# Reading a minibinder's interface with a peptidase M23 domain protein

The starting design is a 68-residue minibinder that lays three strands against a peptidase M23 domain-containing protein from unclassified Comamonadaceae.

Target sequence: MAQPHLVVNGGSDFSTNAHFFTLDASEPRLRDWRGQSYGVDLVQIDGLGLRAKGLQPADPRAYRIYDAHVLAPCAGRVMLAVDGLPDMQVPEMDRAHMAGNHVMLRCEQADVLLGHLSPGSVRVRVGDAIAAGVWLGSVGNSGNTGEPHLHVHAQRPGPVGAPLGGDPLPILLDGRFPVRGDRIGSP

Starting design: MKSADAFLLADGLVQIIVYDDDGEPQIFITRSAEILERYVKELKEKGYKVDEEKVKEAIRLLKERERR

Predicted complex (target, then binder):
Amino acid sequence: MAQPHLVVNGGSDFSTNAHFFTLDASEPRLRDWRGQSYGVDLVQIDGLGLRAKGLQPADPRAYRIYDAHVLAPCAGRVMLAVDGLPDMQVPEMDRAHMAGNHVMLRCEQADVLLGHLSPGSVRVRVGDAIAAGVWLGSVGNSGNTGEPHLHVHAQRPGPVGAPLGGDPLPILLDGRFPVRGDRIGSP
Amino acid sequence: MKSADAFLLADGLVQIIVYDDDGEPQIFITRSAEILERYVKELKEKGYKVDEEKVKEAIRLLKERERR
């Protein structure tokens, strides 16, 4: 039986979505990250609802979503591709690198960012034109993240010098904002 | 131009991006083959162009995962 994804961050307010703090931020450095404001963080859970082997194991490879392949959801052009940052031991965070290893793909008028990828897993380069379904990288625990998860957000293209500062675009789960606790594909 | 992309973001998870020259792109996530089929049918009825071969593949992959 296929295991569901569980939303751990998502929605249109702080109670369900920690990314929301960048939506109306006054500080310049936070405005440069405005695009993530409607971001969605997903984990995989097993038949018992557990996301990891153990309560909160330190080894990121003990998390069920770790090493999951991340694919291109559109035919598009790679706008950002960062690799080489280490996975952090749970729950340590690399706060200097918000998205960690990541790919940002321009899907026509929208830039889609796929973050916190494992070191060495990014398979594309800035400027590449790629087809939908191309393997972009794998879920890891790099950057400003407390444990392995799939981070996806969409935005309009950002201004020069702040590619992540574009207007955020909502991502809807089956027609509505996903909120913390939602199961995607759960029985 | 009115068009849409619909393909897997990860195993068992499809992202749909709907483009419209006059509005903001709309982004959706589903893992339901039934929801994906219905949504794509509605988009085509409204005149959105889709890559039919990629959509068929995404639907097939969702159905296969639903059976496992």

Every structure and binding outcome here is computed, and none is measured.

The binder's first strand hydrogen bonds, backbone to backbone, with the target's Leu71, and its third strand does likewise with Leu172 and Asp174. Side chains from all three strands cover a largely nonpolar surface, while loops and helices add peripheral contacts. Each mutant is compared with the reference, the best design so far, which at first is the starting design.

## D5V

Binder Asp5, on the first strand, rests against the target's Cys74. What happens if valine removes its charge?

Result: Predicted affinity is lower. Val5 still meets Cys74, but binder Leu13 loses the target's Ile184 and binder Ile27 loses Leu169. The replacement may shift the sheet without gaining anything locally.

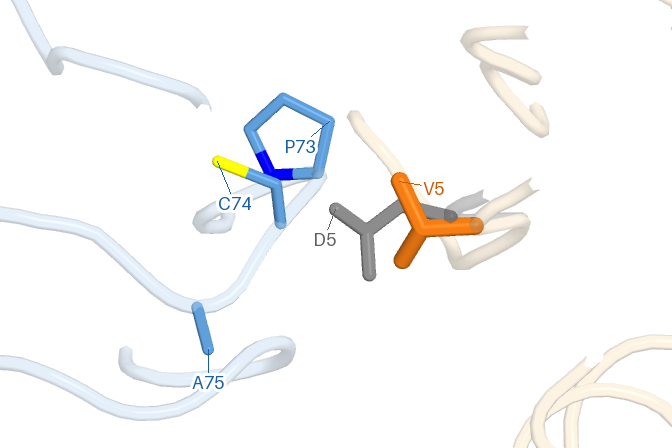
D5V near the target's Pro73, Cys74 and Ala75, with the old side chain gray, the new one orange and target residues blue. Here and below, any dashes link polar atoms that lie close in one sampled model; a bond that most other predictions lack is treated as absent in the text.

## L8I

Binder Leu8 only grazes the target's Leu71, Ala72 and Pro73. Does it matter if this side chain becomes its isomer, isoleucine?

Result: The mutant is far inferior by the score, and the prediction cannot place it reliably on the target. Branching next to the backbone might disturb the first strand, but Leu8's faint contacts do not explain so large a change.

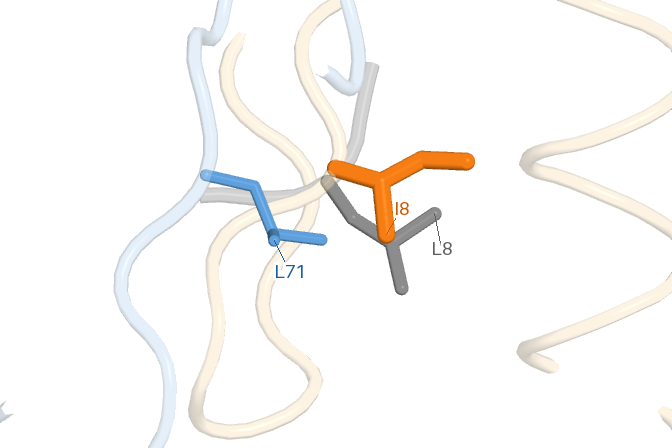
L8I beside the target's Leu71, with the mutant laid onto the earlier design's pose.

## F28M

On the third strand, binder Phe28 lies against the target's Leu172. How does a flexible methionine compare with the ring?

Result: This mutant is predicted to bind more tightly, and it becomes the reference. Met28 keeps Leu172 and also reaches the target's Asp174 and Gly175. An unbranched chain probably follows this stretch of surface more closely than a rigid ring can.

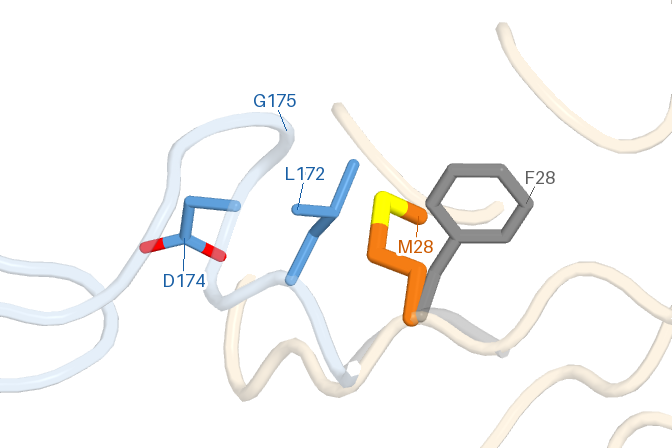
F28M with the target's Leu172, Asp174 and Gly175.

## F7N

Binder Phe7 covers the target's Ala132 and Gly133. What follows when a small, polar asparagine takes its place?

Result: Predicted affinity is much lower. Asn7 touches the target's Pro73 and Ala132 but leaves Gly133. Among other shifts, binder Asp5 loses the target's Cys74 and binder Leu9 loses Val152. In this reference, the cost may come from the first strand settling differently.

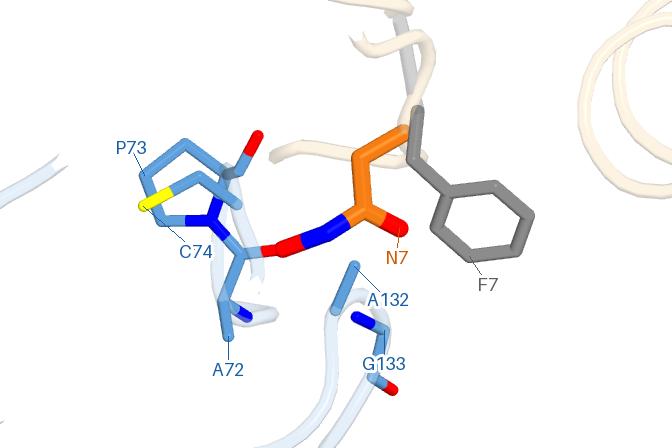
F7N with the target's Ala72, Pro73, Cys74, Ala132 and Gly133.

## L8E

Binder Leu8 has only marginal contact with the target's Leu71, Ala72 and Pro73. What does a negatively charged glutamate do here?

Result: The mutant is predicted to bind more weakly. Glu8 does settle against Leu71, but binder Asp5 loses the target's Cys74 and binder Lys54 loses Ala132. Since isoleucine also fares badly, leucine may help to position the strand, a role its direct contacts would not reveal.

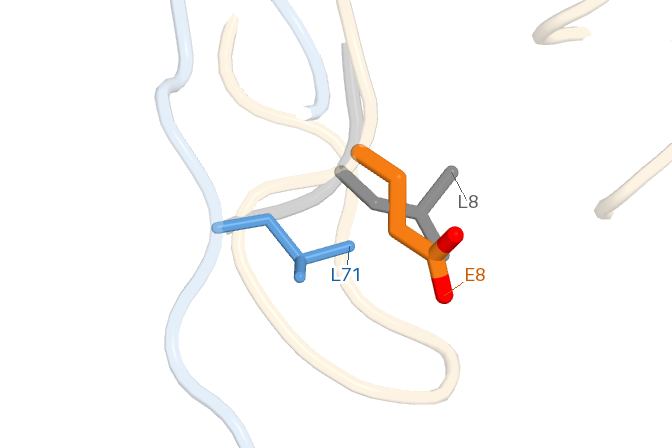
L8E beside the target's Leu71.

## L9I

Binder Leu9 bonds through its backbone to the target's Leu71, and its side chain nestles among Pro73, Leu114 and Val152. How does isoleucine fare in that setting?

Result: By the score, the mutant is inferior. Ile9 retains the backbone bond and Pro73 but loses Leu114 and Val152. Leucine branches farther from the backbone, which apparently lets it fill the depth of this hydrophobic pocket.

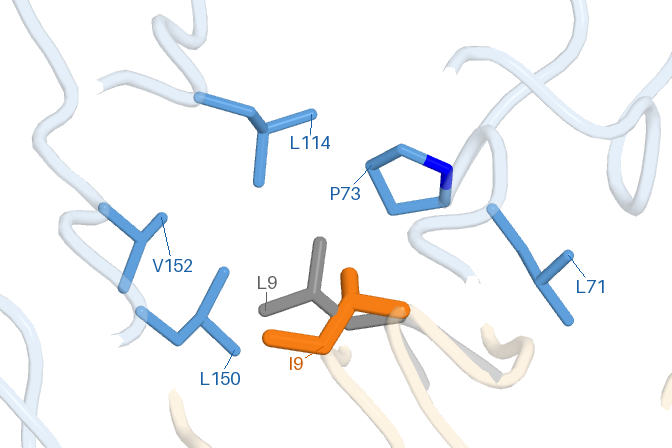
L9I with the target's Leu71, Pro73, Leu114, Leu150 and Val152.

## R31S

In the reference, binder loop residue Arg31 hydrogen bonds to the backbone of the target's Gln3 and leans on Ile184 and Gly185. What comes of shortening it to serine?

Result: Predicted affinity is higher, so R31S joins F28M in the reference. Ser31 hydrogen bonds to the backbone of Gly185. Elsewhere, binder Phe7 gains the target's Pro73 and binder Leu13 gains Leu42. A short polar residue may let the sheet sit closer while still tethering the loop.

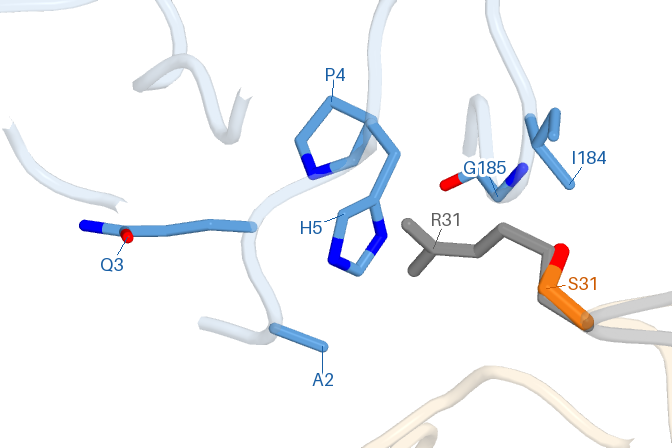
R31S with the target's Ala2, Gln3, Pro4, His5, Ile184 and Gly185.

## A10P

Binder Ala10, on the first strand, just brushes the target's His69 and Leu150. What is the effect of proline?

Result: The mutant is far inferior by the score, with no dependable bound arrangement. Proline lacks a backbone NH and restricts the chain's geometry, so it probably distorts the strand beside binder Leu9's bond to the target's Leu71.

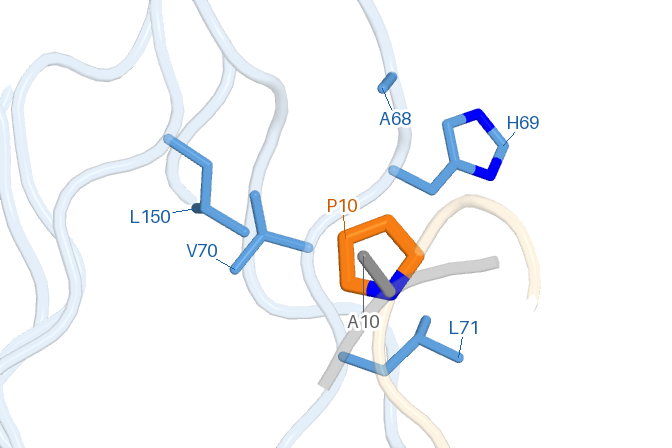
A10P with the target's Ala68, His69, Val70, Leu71 and Leu150.

## A10V

Binder Ala10 sits at the fringe of the target's His69 and Leu150. How does the larger, nonpolar valine compare?

Result: Predicted affinity is about the same, and the reference keeps alanine. Val10 meets the target's Val70, while binder Leu13 loses Leu42 and binder Tyr19 loses a hydrogen bond to the backbone of Cys107. Gains and losses may simply cancel.

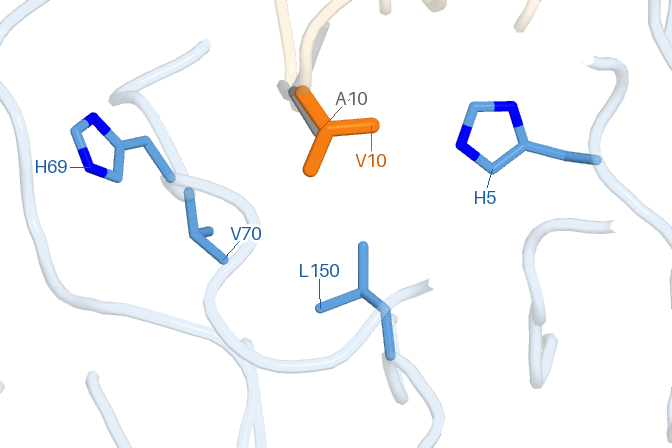
A10V with the target's His5, His69, Val70 and Leu150.

## Q15M

On the second strand, binder Gln15 touches the target's Pro73. What if methionine, similar in length but nonpolar, stands in?

Result: The mutant is predicted to bind more tightly, and Q15M is carried forward with F28M and R31S. Met15 keeps Pro73 and adds the target's Val112, although binder Ile27 loses Ala154. This hydrophobic patch likely suits a thioether better than an amide, which must shed water to be buried.

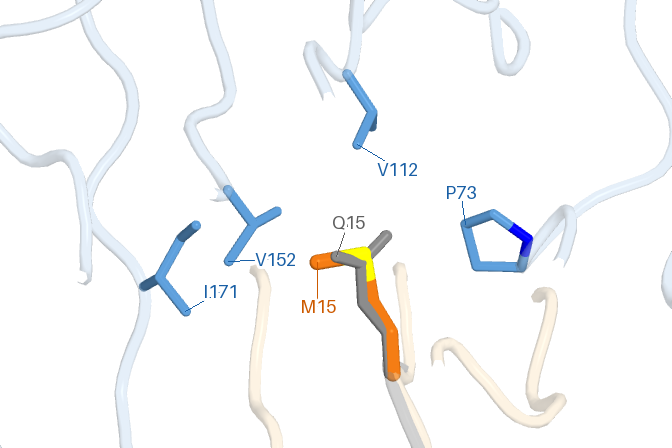
Q15M with the target's Pro73, Val112, Val152 and Ile171.

## A6N

Binder Ala6 makes only glancing contact with the target's Pro73. What does asparagine change?

Result: Predicted affinity is far lower, although Asn6 touches Pro73 just as lightly. Binder Leu13 loses the target's Leu42, binder Lys54 loses its hydrogen bond to Ala132, and binder Tyr19 trades packing against Cys107 for a hydrogen bond to its backbone. The local contact offers no explanation, so the effect may be on the binder's own fold.

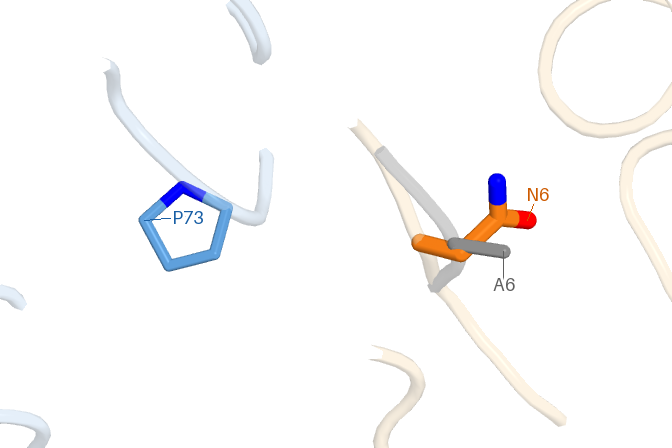
A6N beside the target's Pro73.

## I17W

Binder Ile17, on the second strand, rests on the target's Cys107. How does the interface respond to a bulky tryptophan?

Result: This mutant is predicted to bind more weakly. Trp17 keeps Cys107, reaches the target's Ala110 and Val112, and hydrogen bonds to the backbone of Pro73. Yet the first strand rearranges, with binder Asp5 losing Cys74, binder Phe7 trading Gly133 for Cys74, and binder Leu9 losing Val152. The ring seems to win its contacts at its neighbors' expense.

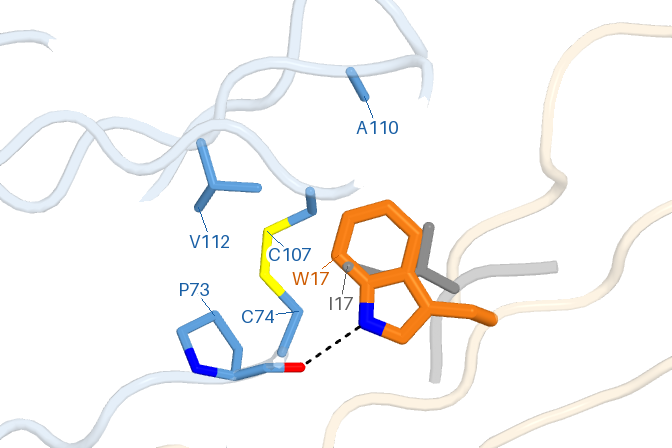
I17W with the target's Pro73, Cys74, Cys107, Ala110 and Val112.

## F7N with Met15 and Ser31

The reference has acquired R31S and Q15M since F7N was first tried, and binder Phe7 now touches the target's Pro73 as well as Ala132 and Gly133. What does asparagine do in this background?

Result: Predicted affinity is essentially unchanged, and Phe7 stays. Asn7 touches Pro73 and Ala132 and now hydrogen bonds to Pro73's backbone, while binder Asp5 and Leu9 keep their contacts. The new bond or a better seated sheet may make up for the ring, though neither intervening replacement can be singled out.

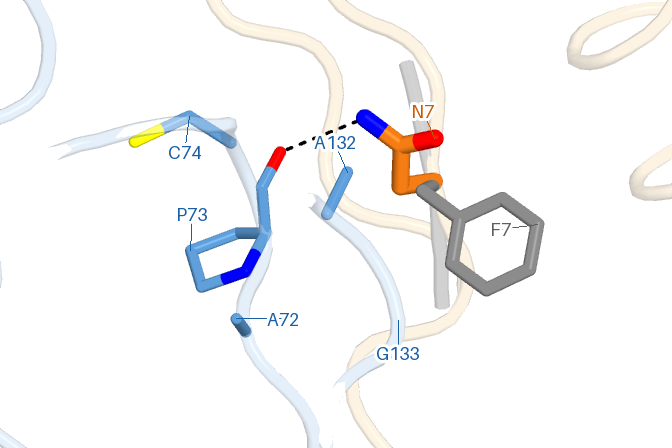
F7N in the later reference, with the target's Ala72, Pro73, Cys74, Ala132 and Gly133.

## L9A

Binder Leu9 pairs with the backbone of the target's Leu71 and contacts Pro73, Leu114 and Val152. What happens when it is trimmed to alanine?

Result: The mutant is predicted to bind far more weakly. The backbone bond survives, but all that side-chain packing is gone. Isoleucine gave up part of the pocket and alanine gives up the rest at greater cost, which suggests that filling it matters.

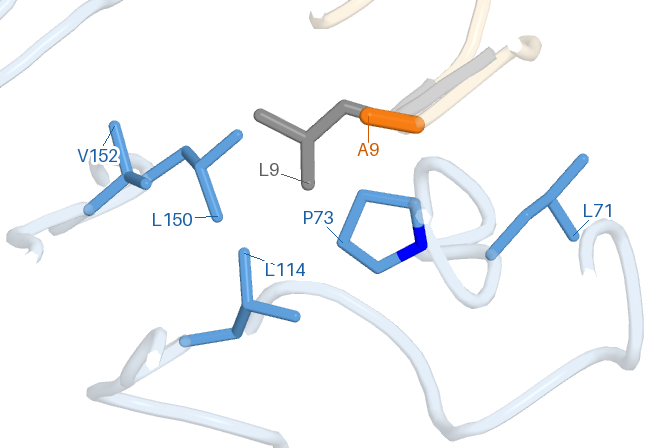
L9A with the target's Leu71, Pro73, Leu114, Leu150 and Val152.

## K54R

From the second helix, binder Lys54 touches the target's Ala132 and hydrogen bonds to its backbone. How does arginine compare?

Result: The two are about level by the score, so lysine remains. Arg54 makes the same contacts. Either long, positive side chain appears able to serve this backbone carbonyl.

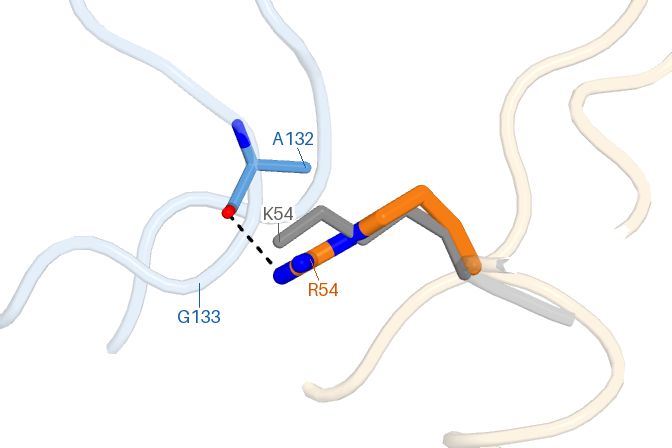
K54R with the target's Ala132 and Gly133.

## R65S

Binder Arg65, late in the second helix, lies against the target's Ala2 and hydrogen bonds to the backbone of Gln3. What does serine do here?

Result: Predicted affinity hardly moves, and the reference is retained. Ser65 only skims the target's Met1 and Ala2, and binder Leu13 loses Leu42. Arginine's contacts with this possibly mobile chain end seem to contribute little.

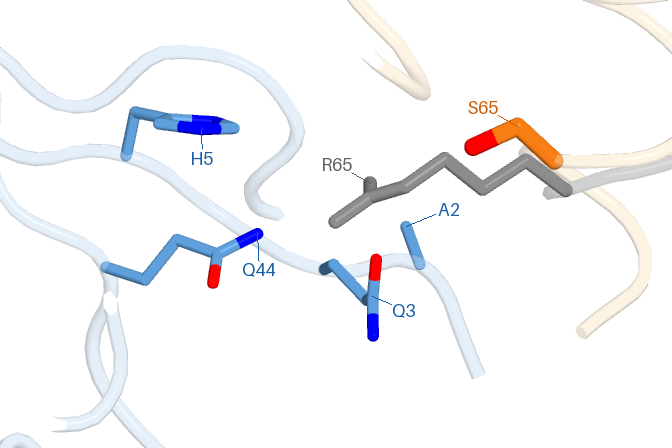
R65S with the target's Ala2, Gln3, His5 and Gln44.

## A10S

Binder Ala10 lies lightly against the target's His69 and Leu150. What is the effect of adding a hydroxyl group?

Result: The mutant is predicted to bind about as tightly as the reference, which stays unchanged. Ser10 hydrogen bonds to the backbone of His69, but that bond may merely replace one to water. Together with valine and proline, this suggests that backbone geometry matters more here than polarity.

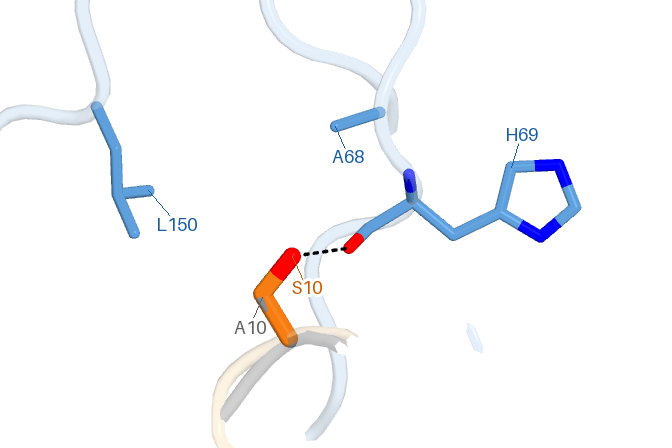
A10S with the target's Ala68, His69 and Leu150.

## The resulting design

The best design carries Q15M/F28M/R31S. It is far superior to the start by the score, and its interface is predicted with confidence.

Final design: MKSADAFLLADGLVMIIVYDDDGEPQIMITSSAEILERYVKELKEKGYKVDEEKVKEAIRLLKERERR

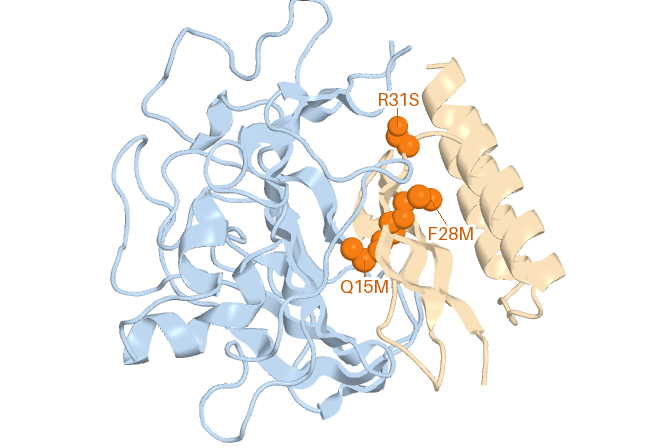
The whole final complex, with the target pale blue, the binder pale orange and the side chains that differ from the start as orange spheres.

## What this target wants from a binder

The predictions favor a sheet held by backbone hydrogen bonds, from binder Leu9 to the target's Leu71 and from binder Ile27 and Ile29 to Leu172 and Asp174. Between these edges, they favor well-fitted nonpolar side chains: leucine at binder position 9 for the target's Pro73, Leu114 and Val152, and methionine at 15 for Pro73 and Val112. Methionine is also favored at 28, along the target's Leu172 and Asp174, and a small polar serine at 31, beside Gly185.

There is more latitude at the margins. Binder position 10 accepts alanine, valine or serine, 54 accepts lysine or arginine, and 65 accepts arginine or serine. Phenylalanine is the safer choice at 7, where tolerance of asparagine depends on the background.

The predictions disfavor proline at binder position 10, tryptophan at 17, and a shorter or differently branched residue at 9. They also favor keeping binder Asp5, Ala6 and Leu8, since the replacements tried there lower predicted affinity even though these residues touch little of the target.